Side-chain changes in a nanobody against a Fis family transcriptional regulator

The target is a Fis family transcriptional regulator from Burkholderiaceae, possibly just one domain of it: MSLENHLALAAVQAGAGGQAQMSCLLRVVYLAWFLRDVIPADVDIELVRQGERVLESCIERAVASRKWALQADELNIVGQILSLHDAQLAAAPSHQYVREWEQLQAFLKSGRASVLDS

Starting nanobody, numbered sequentially rather than by an antibody scheme: QVQLVESGGGLVQAGGSLRLSCAASGRTYSILYMGWFRQAPGKERDIVAAIRLSTGKTYYADSVKGRFTISRDNAKNTVYLQMNSLKPEDTAVYYCNAFLLSPSSSDGYDSWGQGTQVTVSS

Folding the sequences together gives this model.
């Protein structure tokens, strides 16, 4: 799981990404928020919101210009979220990961615009 | 676990219009984005338009802006591509695609339809 996430970011950094890598990275962004309580450090919702915005901007550019790439500052933001999520994966038992995944799915099913909107 | 079925392709004269439909079934709540790709003979499959299902925000390739409109009907789990002012270079197989929120790569990050042919005659 951690290796998969880092490979997705590396593919986008190399300009070899696509929609599958965006889906993988968006999963990480949303789960970083839902697993915020499994580590003692506070998770900054604004970092997570930046991750979502960065990935959405990448999708927008890729649709317009066919380039599935993140800019240097965008890579840094997504990289911070991946490092945060690595700590969450190391700390969370698998049943807790599944529970938070199910809660994320339930939220999406409710029809709300974004899990991160305030 | 998401299935996509396209319809609405066909033959149309240049300057004409066509509307594609893509119906989603299965775990449709896992879909973050839906979109349309196209592949002309000898070309790579390229994204044409996408829509974020939760917000309705739309994204378009530069080659189709102002001519194509992607829209959604969440009650029917369906997205549409309205194609106006069609040109011969729009001729391609059009594929519906869904970006999936999945717990791992083994569950898949995307789903694809079977494709529908659009042919624009001059």
């Amino acid at each position: 799981m951690s290796l998969e996430n880092h490979l997705a970011l590396a593919a986008v950094q190399a300009g070899a990404g696509g929609q599958a890598q965006m889906s993988c990275l968006l999963r990480v962004v949303y789960l970083a928020w839902f697993l915020r309580d499994v580590i003692p450090a506070d998770v900054d919702i604004e970092l997570v919101r930046q991750g979502e915005r960065v990935l959405e901007s990448c999708i927008e550019r890729a649709v317009a210009s066919r380039k599935w790439a993140l800019q240097a500052d965008e890579l840094n933001i997504v990289g911070q979220i991946l490092s945060l999520h690595d700590a969450q994966l190391a700390a969370a038992p698998s049943h807790q990961y599944v529970r938070e995944w199910e809660q994320l799915q339930a939220f999406l099913k409710s029809g709300r615009a974004s899990v991160l909107d305030s | 676990q998401v299935q996509l079925v396209e319809s609405g392709g066909g033959l149309v004269q240049a300057g004409g219009s066509l509307r594609l439909s893509c119906a989603a079934s299965g775990r449709t709540y896992s879909i973050l984005y839906m979109g349309w790709f196209r592949q002309a003979p000898g070309k790579e499959r390229d994204i044409v338009a996408a829509i974020r299902l939760s917000t309705g925000k739309t994204y378009y390739a530069d080659s189709v802006k102002g001519r194509f409109t992607i829209s959604r009907d969440n009650a029917k789990n369906t997205v549409y591509l309205q194609m106006n002012s069609l040109k011969p270079e729009d001729t391609a197989v059009y594929y519906c695609n869904a970006f999936l929120l999945s717990p791992s790569s083994s569950d898949g990050y995307d789903s694809w339809g079977q494709g529908t042919q659009v042919t624009v005659s001059s």

All structures and effects on binding described here are computed, not measured.

The first design combines F99N, L101H and Y109K in the nanobody's CDR3. Phe99 rests against target Gln19, Ile59 and Trp68, and Leu101 against Arg27, Trp101 and Leu104. Tyr109 lies along the helix around target Ser23 and hydrogen-bonds to Glu4 and Arg27. The design ranks far worse, with no reliable binding mode. Making all these nonpolar surfaces polar or charged probably removes too much packing, though no single change can be blamed.

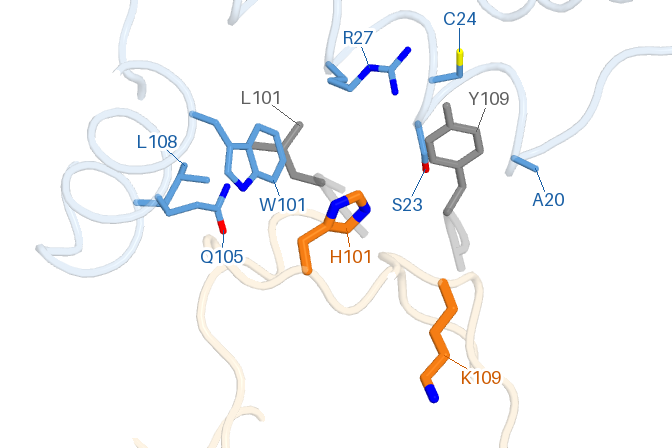
L101H and Y109K laid onto the earlier pose near target Ser23, Arg27 and Trp101, with old side chains gray, new ones orange and target residues blue. In every panel, a dashed line is a polar contact in that particular model; the description keeps to bonds found in a majority of the models.

R52I replaces a CDR2 arginine that forms salt bridges with target Glu52 and Glu56 and a hydrogen bond with Tyr30. Predicted binding is greatly reduced. Ile52 only leans on Glu60, the nanobody shifts, and CDR3 loses hydrogen bonds to target Glu4 and Arg27. A positive charge at this acidic patch seems to hold the whole pose in place.

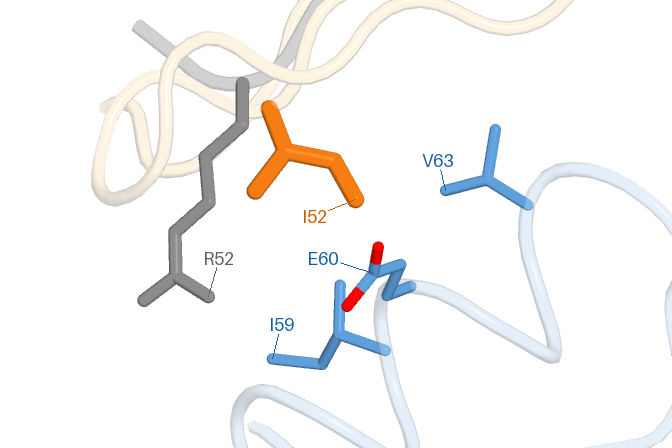
R52I near target Ile59, Glu60 and Val63, with the old binder laid onto the new pose.

In CDR3, Ser105 hydrogen-bonds to target Glu4 through both backbone and side chain. With S105R, the design ranks worse. Arginine touches Glu4 but forms no salt bridge, and the serine's bonds are gone. Close polar pairing apparently matters more here than opposite charge.

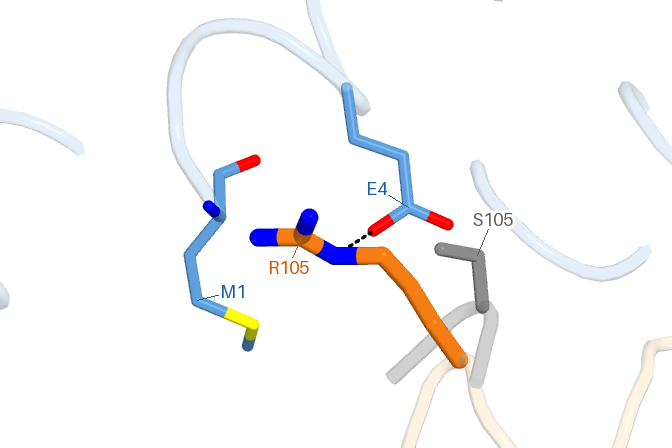
S105R beside target Met1 and Glu4.

S30V changes a CDR1 serine that only grazes target Gln105. Predicted binding is reduced. Val30 reaches Gln105, Leu108 and Lys109, but the nanobody's Tyr29 loses contact with Lys109, and its Leu32 with target Tyr30. The added contacts may come at the neighbors' expense.

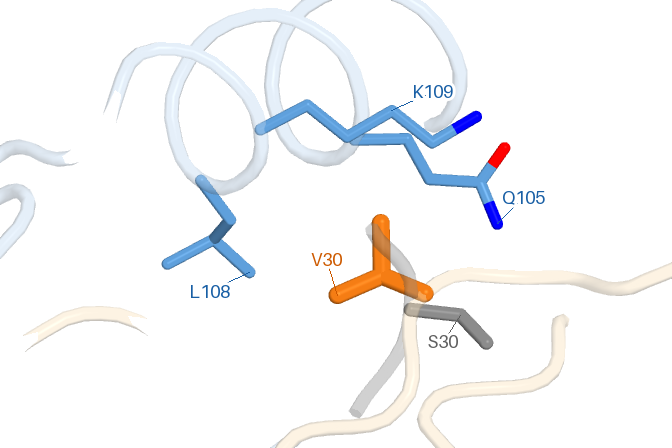
S30V with target Gln105, Leu108 and Lys109.

Next is S54N, at a CDR2 serine that touches target Ala113 and hydrogen-bonds to its backbone. The ranking stays about the same. Asparagine bonds to the backbone of both Arg112 and Ala113, so this target loop appears to accept either small polar residue.

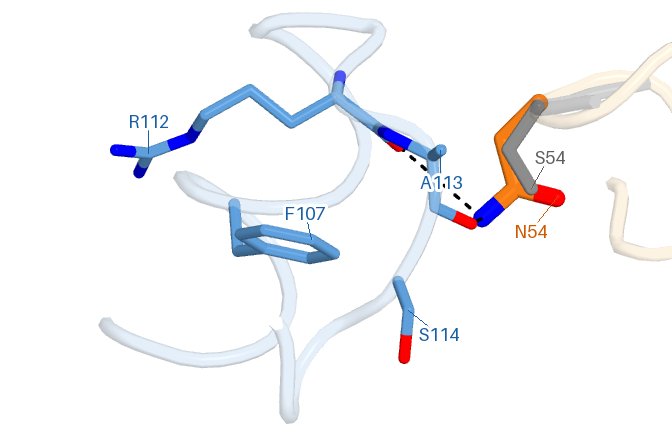
S54N near target Phe107, Arg112, Ala113 and Ser114.

S30H, R52G and T55E come together. The nanobody's Ser30 and Thr55 just brush target Gln105 and Ala113, respectively, while Arg52 pairs with Glu52 and Glu56. This design ranks worse. In a shifted pose, His30 hydrogen-bonds to target Tyr30 and meets Phe107 and Leu108, but Gly52 and Glu55 make no lasting contact. Losing the arginine is a plausible cause, given R52I, although this design does not isolate it.

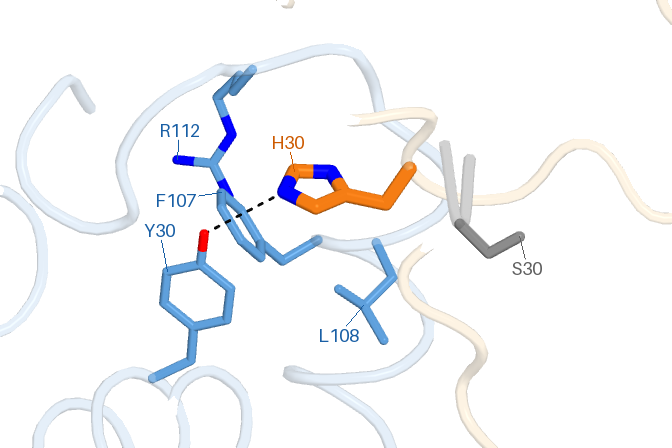
S30H near target Tyr30, Phe107 and Leu108, with the old binder laid onto the new pose.

Y59A trims a CDR2 tyrosine lying on target Glu60 and Val63. Predicted binding is improved, and this becomes the baseline. Alanine still touches both residues, and the nanobody's Lys57 now reaches Glu60. The ring seems unnecessary, and removing it may let CDR2 settle against the helix.

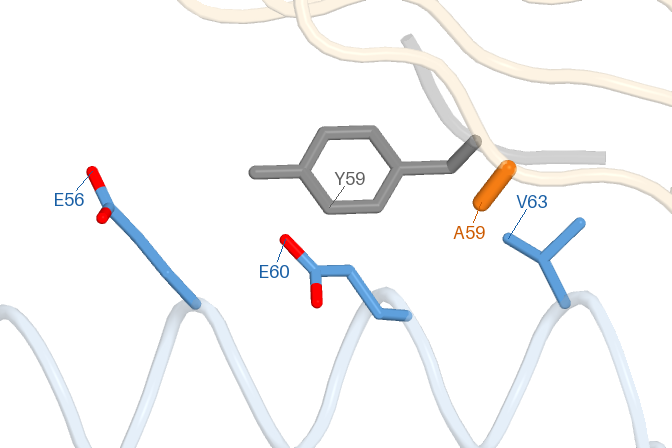
Y59A with target Glu56, Glu60 and Val63.

The next design adds Y33F in CDR1 with N97Y and D110E in CDR3. Tyr33 sits against target Ile59, while Asn97 and Asp110 both hydrogen-bond to Gln19. It ranks far worse and yields no trustworthy pose. Larger residues may crowd Gln19 and break its bonds, but the effects cannot be separated.

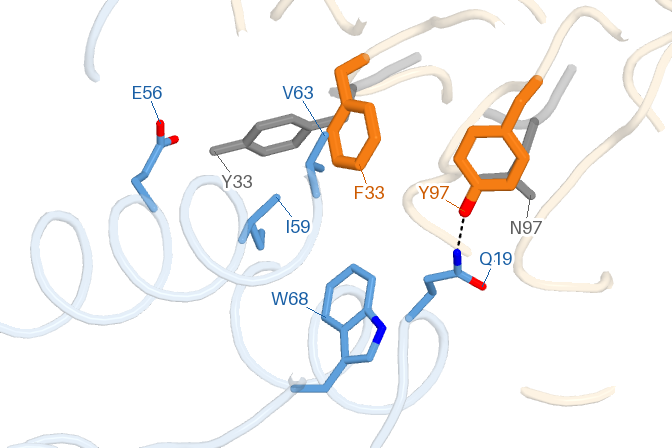
Y33F and N97Y with target Gln19, Glu56, Ile59, Val63 and Trp68.

Pro103 in CDR3 touches target Trp101, and its backbone hydrogen-bonds to Arg27. P103L reduces predicted binding. Leucine keeps both interactions and also reaches target Tyr97, so its contacts do not explain the drop. Proline's stiffness may help shape this version of the loop.

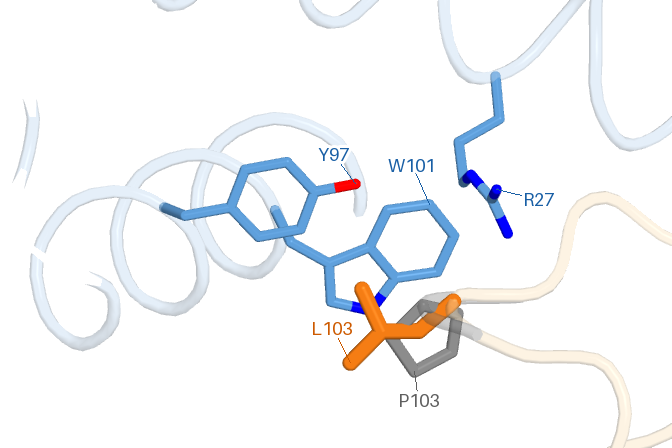
P103L beside target Arg27, Tyr97 and Trp101.

Y33F is now tried alone, removing just the hydroxyl from the ring that rests on target Ile59. The result ranks worse. Phe33 contacts Leu26, Glu56 and Ile59, while the nanobody's Pro103 loses its backbone bond to Arg27. Tyr33 bonded to Glu56 in the starting design, so a hydroxyl may suit this acidic surface, though the baseline shows no such bond.

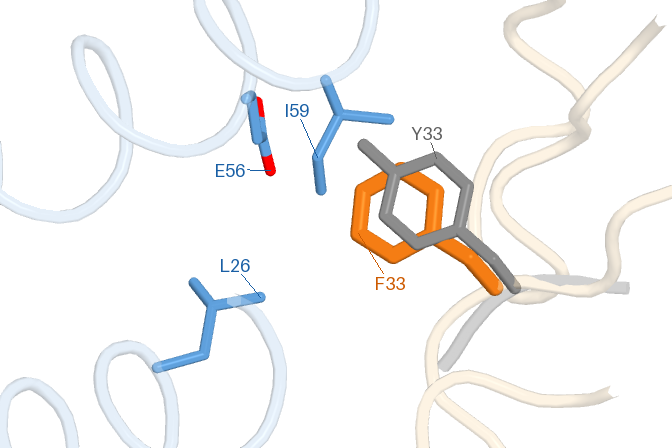
Y33F with target Leu26, Glu56 and Ile59.

F99M swaps out the CDR3 ring that meets target Gln19, Ile59 and Trp68. It ranks better and joins Y59A in the baseline. Methionine gives up Trp68 but adds Met22 and Ser23, and the backbone bond to Ser23 passes from the nanobody's Tyr109 to Leu100. A flexible nonpolar chain probably fits between these helices more easily than a rigid ring.

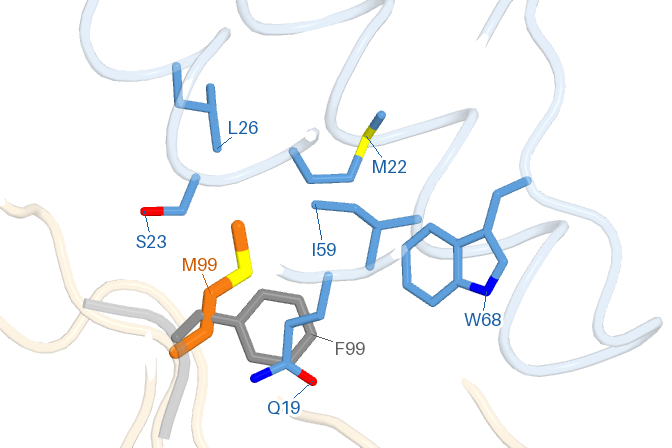
F99M among target Gln19, Met22, Ser23, Ile59 and Trp68.

S54A, S102P and P103L are then combined. In this baseline, the nanobody's Ser54 has no stable contact, Ser102 and Pro103 bond to target Arg27 through their backbones, and Pro103 touches Trp101. Predicted binding is improved, and all three changes are kept. Ala54 rests on Ala113, Pro102 retains the Arg27 bond, and Leu103 now lies on Leu104, Gln105 and Leu108. The nanobody's Arg52 trades Tyr30 and Glu52 for the backbone of Ala113. Since P103L alone ranked worse, a proline at 102 may steer the leucine onto this more rewarding nonpolar patch, but the credit belongs to the set.

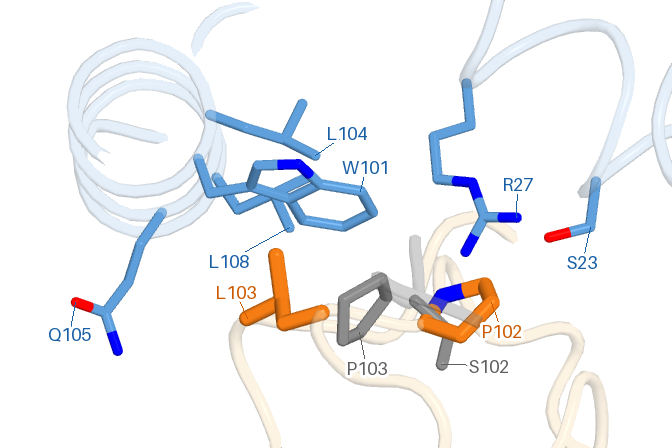
S102P and P103L near target Arg27, Trp101, Leu104, Gln105 and Leu108.

A59L puts bulk back where the CDR2 alanine touches target Glu60 and Val63. Predicted binding is essentially unchanged, so alanine stays. Leucine meets the same residues, suggesting that a mid-sized aliphatic chain fits but has little to gain.

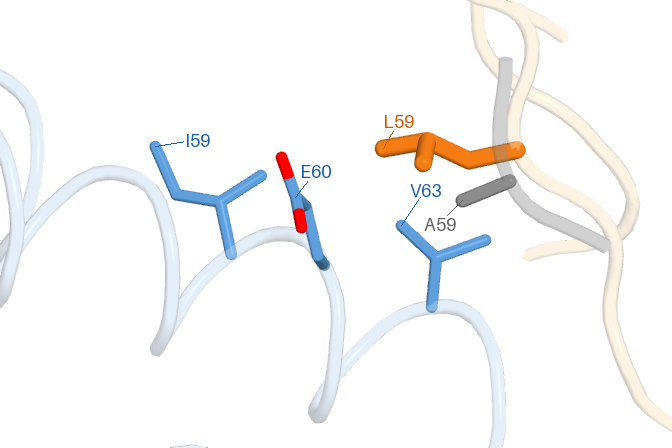
A59L with target Ile59, Glu60 and Val63.

Leu101 in CDR3 nestles among target Arg27, Tyr30, Leu104 and Leu108. Changing it with L101I leaves the ranking about level, and leucine is retained. Isoleucine keeps those partners and adds Ser23. This site seems indifferent to where the chain branches.

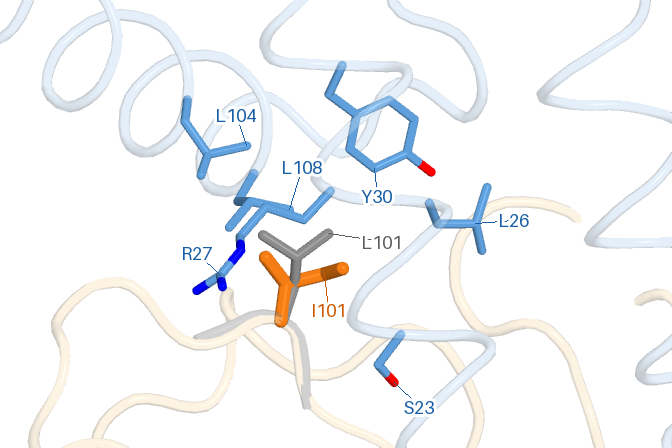
L101I among target Ser23, Arg27, Tyr30, Leu104 and Leu108.

Another design combines L32I and Y33K in CDR1 with L103N in CDR3. Leu32 has only marginal contact with target Leu26 and Leu108, Tyr33 touches Ile59 and now hydrogen-bonds to Glu60, and Leu103 covers Leu104, Gln105 and Leu108. Predicted binding falls sharply. Ile32 remains marginal, Lys33 keeps Ile59 but bonds to Gln19 instead of Glu60, and Asn103 retreats to Trp101. Uncovering the target's leucines and losing the tyrosine could both contribute.

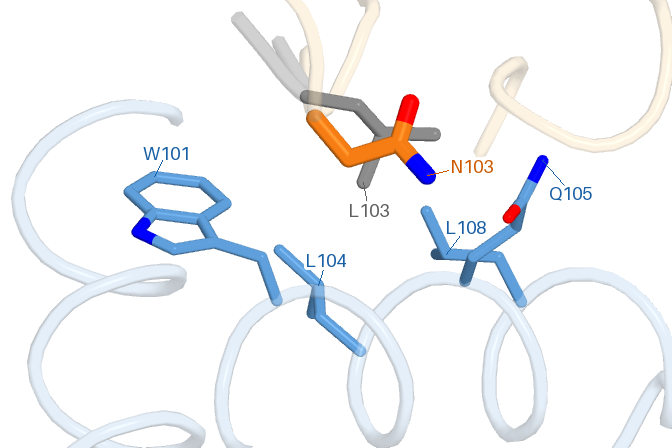
L103N near target Trp101, Leu104, Gln105 and Leu108.

Y109W enlarges the CDR3 ring that hydrogen-bonds to target Glu4 and lies over Ala20, Ser23 and Cys24. It ranks about the same, leaving the baseline as it is. Tryptophan loses the Glu4 bond but extends to Arg27, and broader packing may offset the loss.

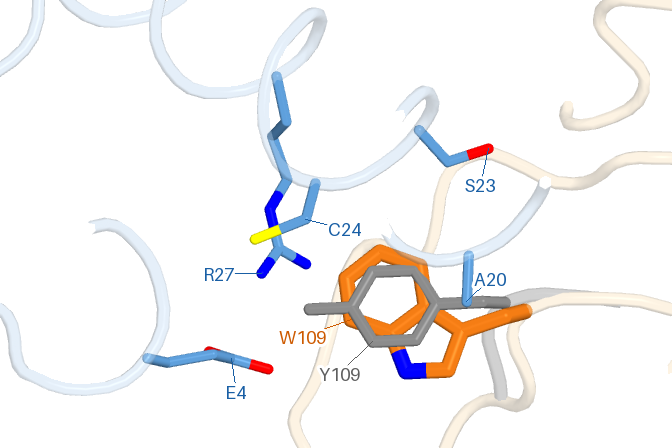
Y109W with target Glu4, Ala20, Ser23, Cys24 and Arg27.

Tyr29 in CDR1 hydrogen-bonds to target Gln105 and lies against Leu108 and Lys109. Y29M ranks worse. Methionine touches Gln105, Ala106 and Lys109, but loses the hydrogen bond and Leu108. The nanobody's Leu101 and Leu103 also slip off Leu108 and Leu104, respectively, so the tyrosine may help seat CDR3 on this helix.

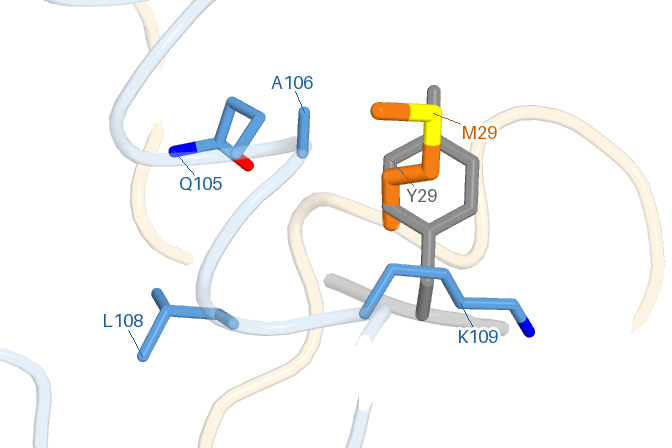
Y29M beside target Gln105, Ala106, Leu108 and Lys109.

The best design carries S54A, Y59A, F99M, S102P and P103L. It ranks far better than the start, with a confidently predicted interface: QVQLVESGGGLVQAGGSLRLSCAASGRTYSILYMGWFRQAPGKERDIVAAIRLATGKTAYADSVKGRFTISRDNAKNTVYLQMNSLKPEDTAVYYCNAMLLPLSSSDGYDSWGQGTQVTVSS

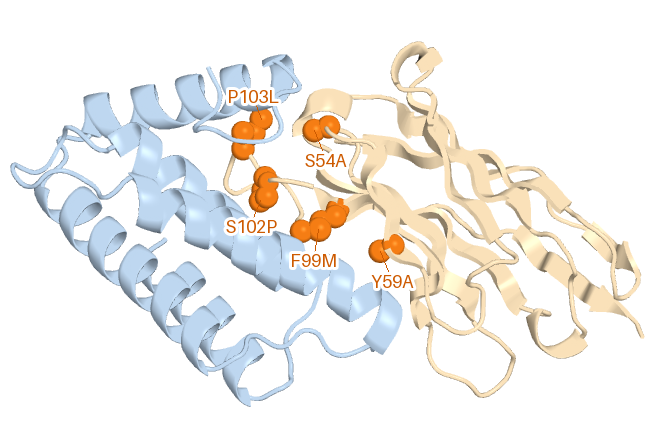
The final complex, with the target pale blue, the binder pale orange and side chains that differ from the start as orange spheres.

For this target, the predictions favor a largely nonpolar CDR3. That means methionine at nanobody position 99 between target Met22 and Ile59, leucine or isoleucine at 101 against Tyr30 and Leu104, and tyrosine or tryptophan at 109 over Ala20, Ser23 and Cys24. Leucine at 103 covers target Leu104 and Leu108, but is favored only in the design that also has Pro102 and Ala54.

Around that core, they favor the nanobody's Arg52 facing Glu56, Tyr33 by Ile59 and Glu60, and Tyr29 on Gln105. Alanine is enough at 59, with Lys57 forming a salt bridge to target Glu60. The best model also keeps Asn97 bonded to target Gln19, and framework Asp46 and Ile47 against Arg66 and Val63.

They argue against removing the charge at 52, replacing Tyr29 or Tyr33, enlarging Ser30 or Ser105, and making the nonpolar CDR3 positions polar. Extra contacts alone are a poor guide, since several changes that add them rank no better or even worse.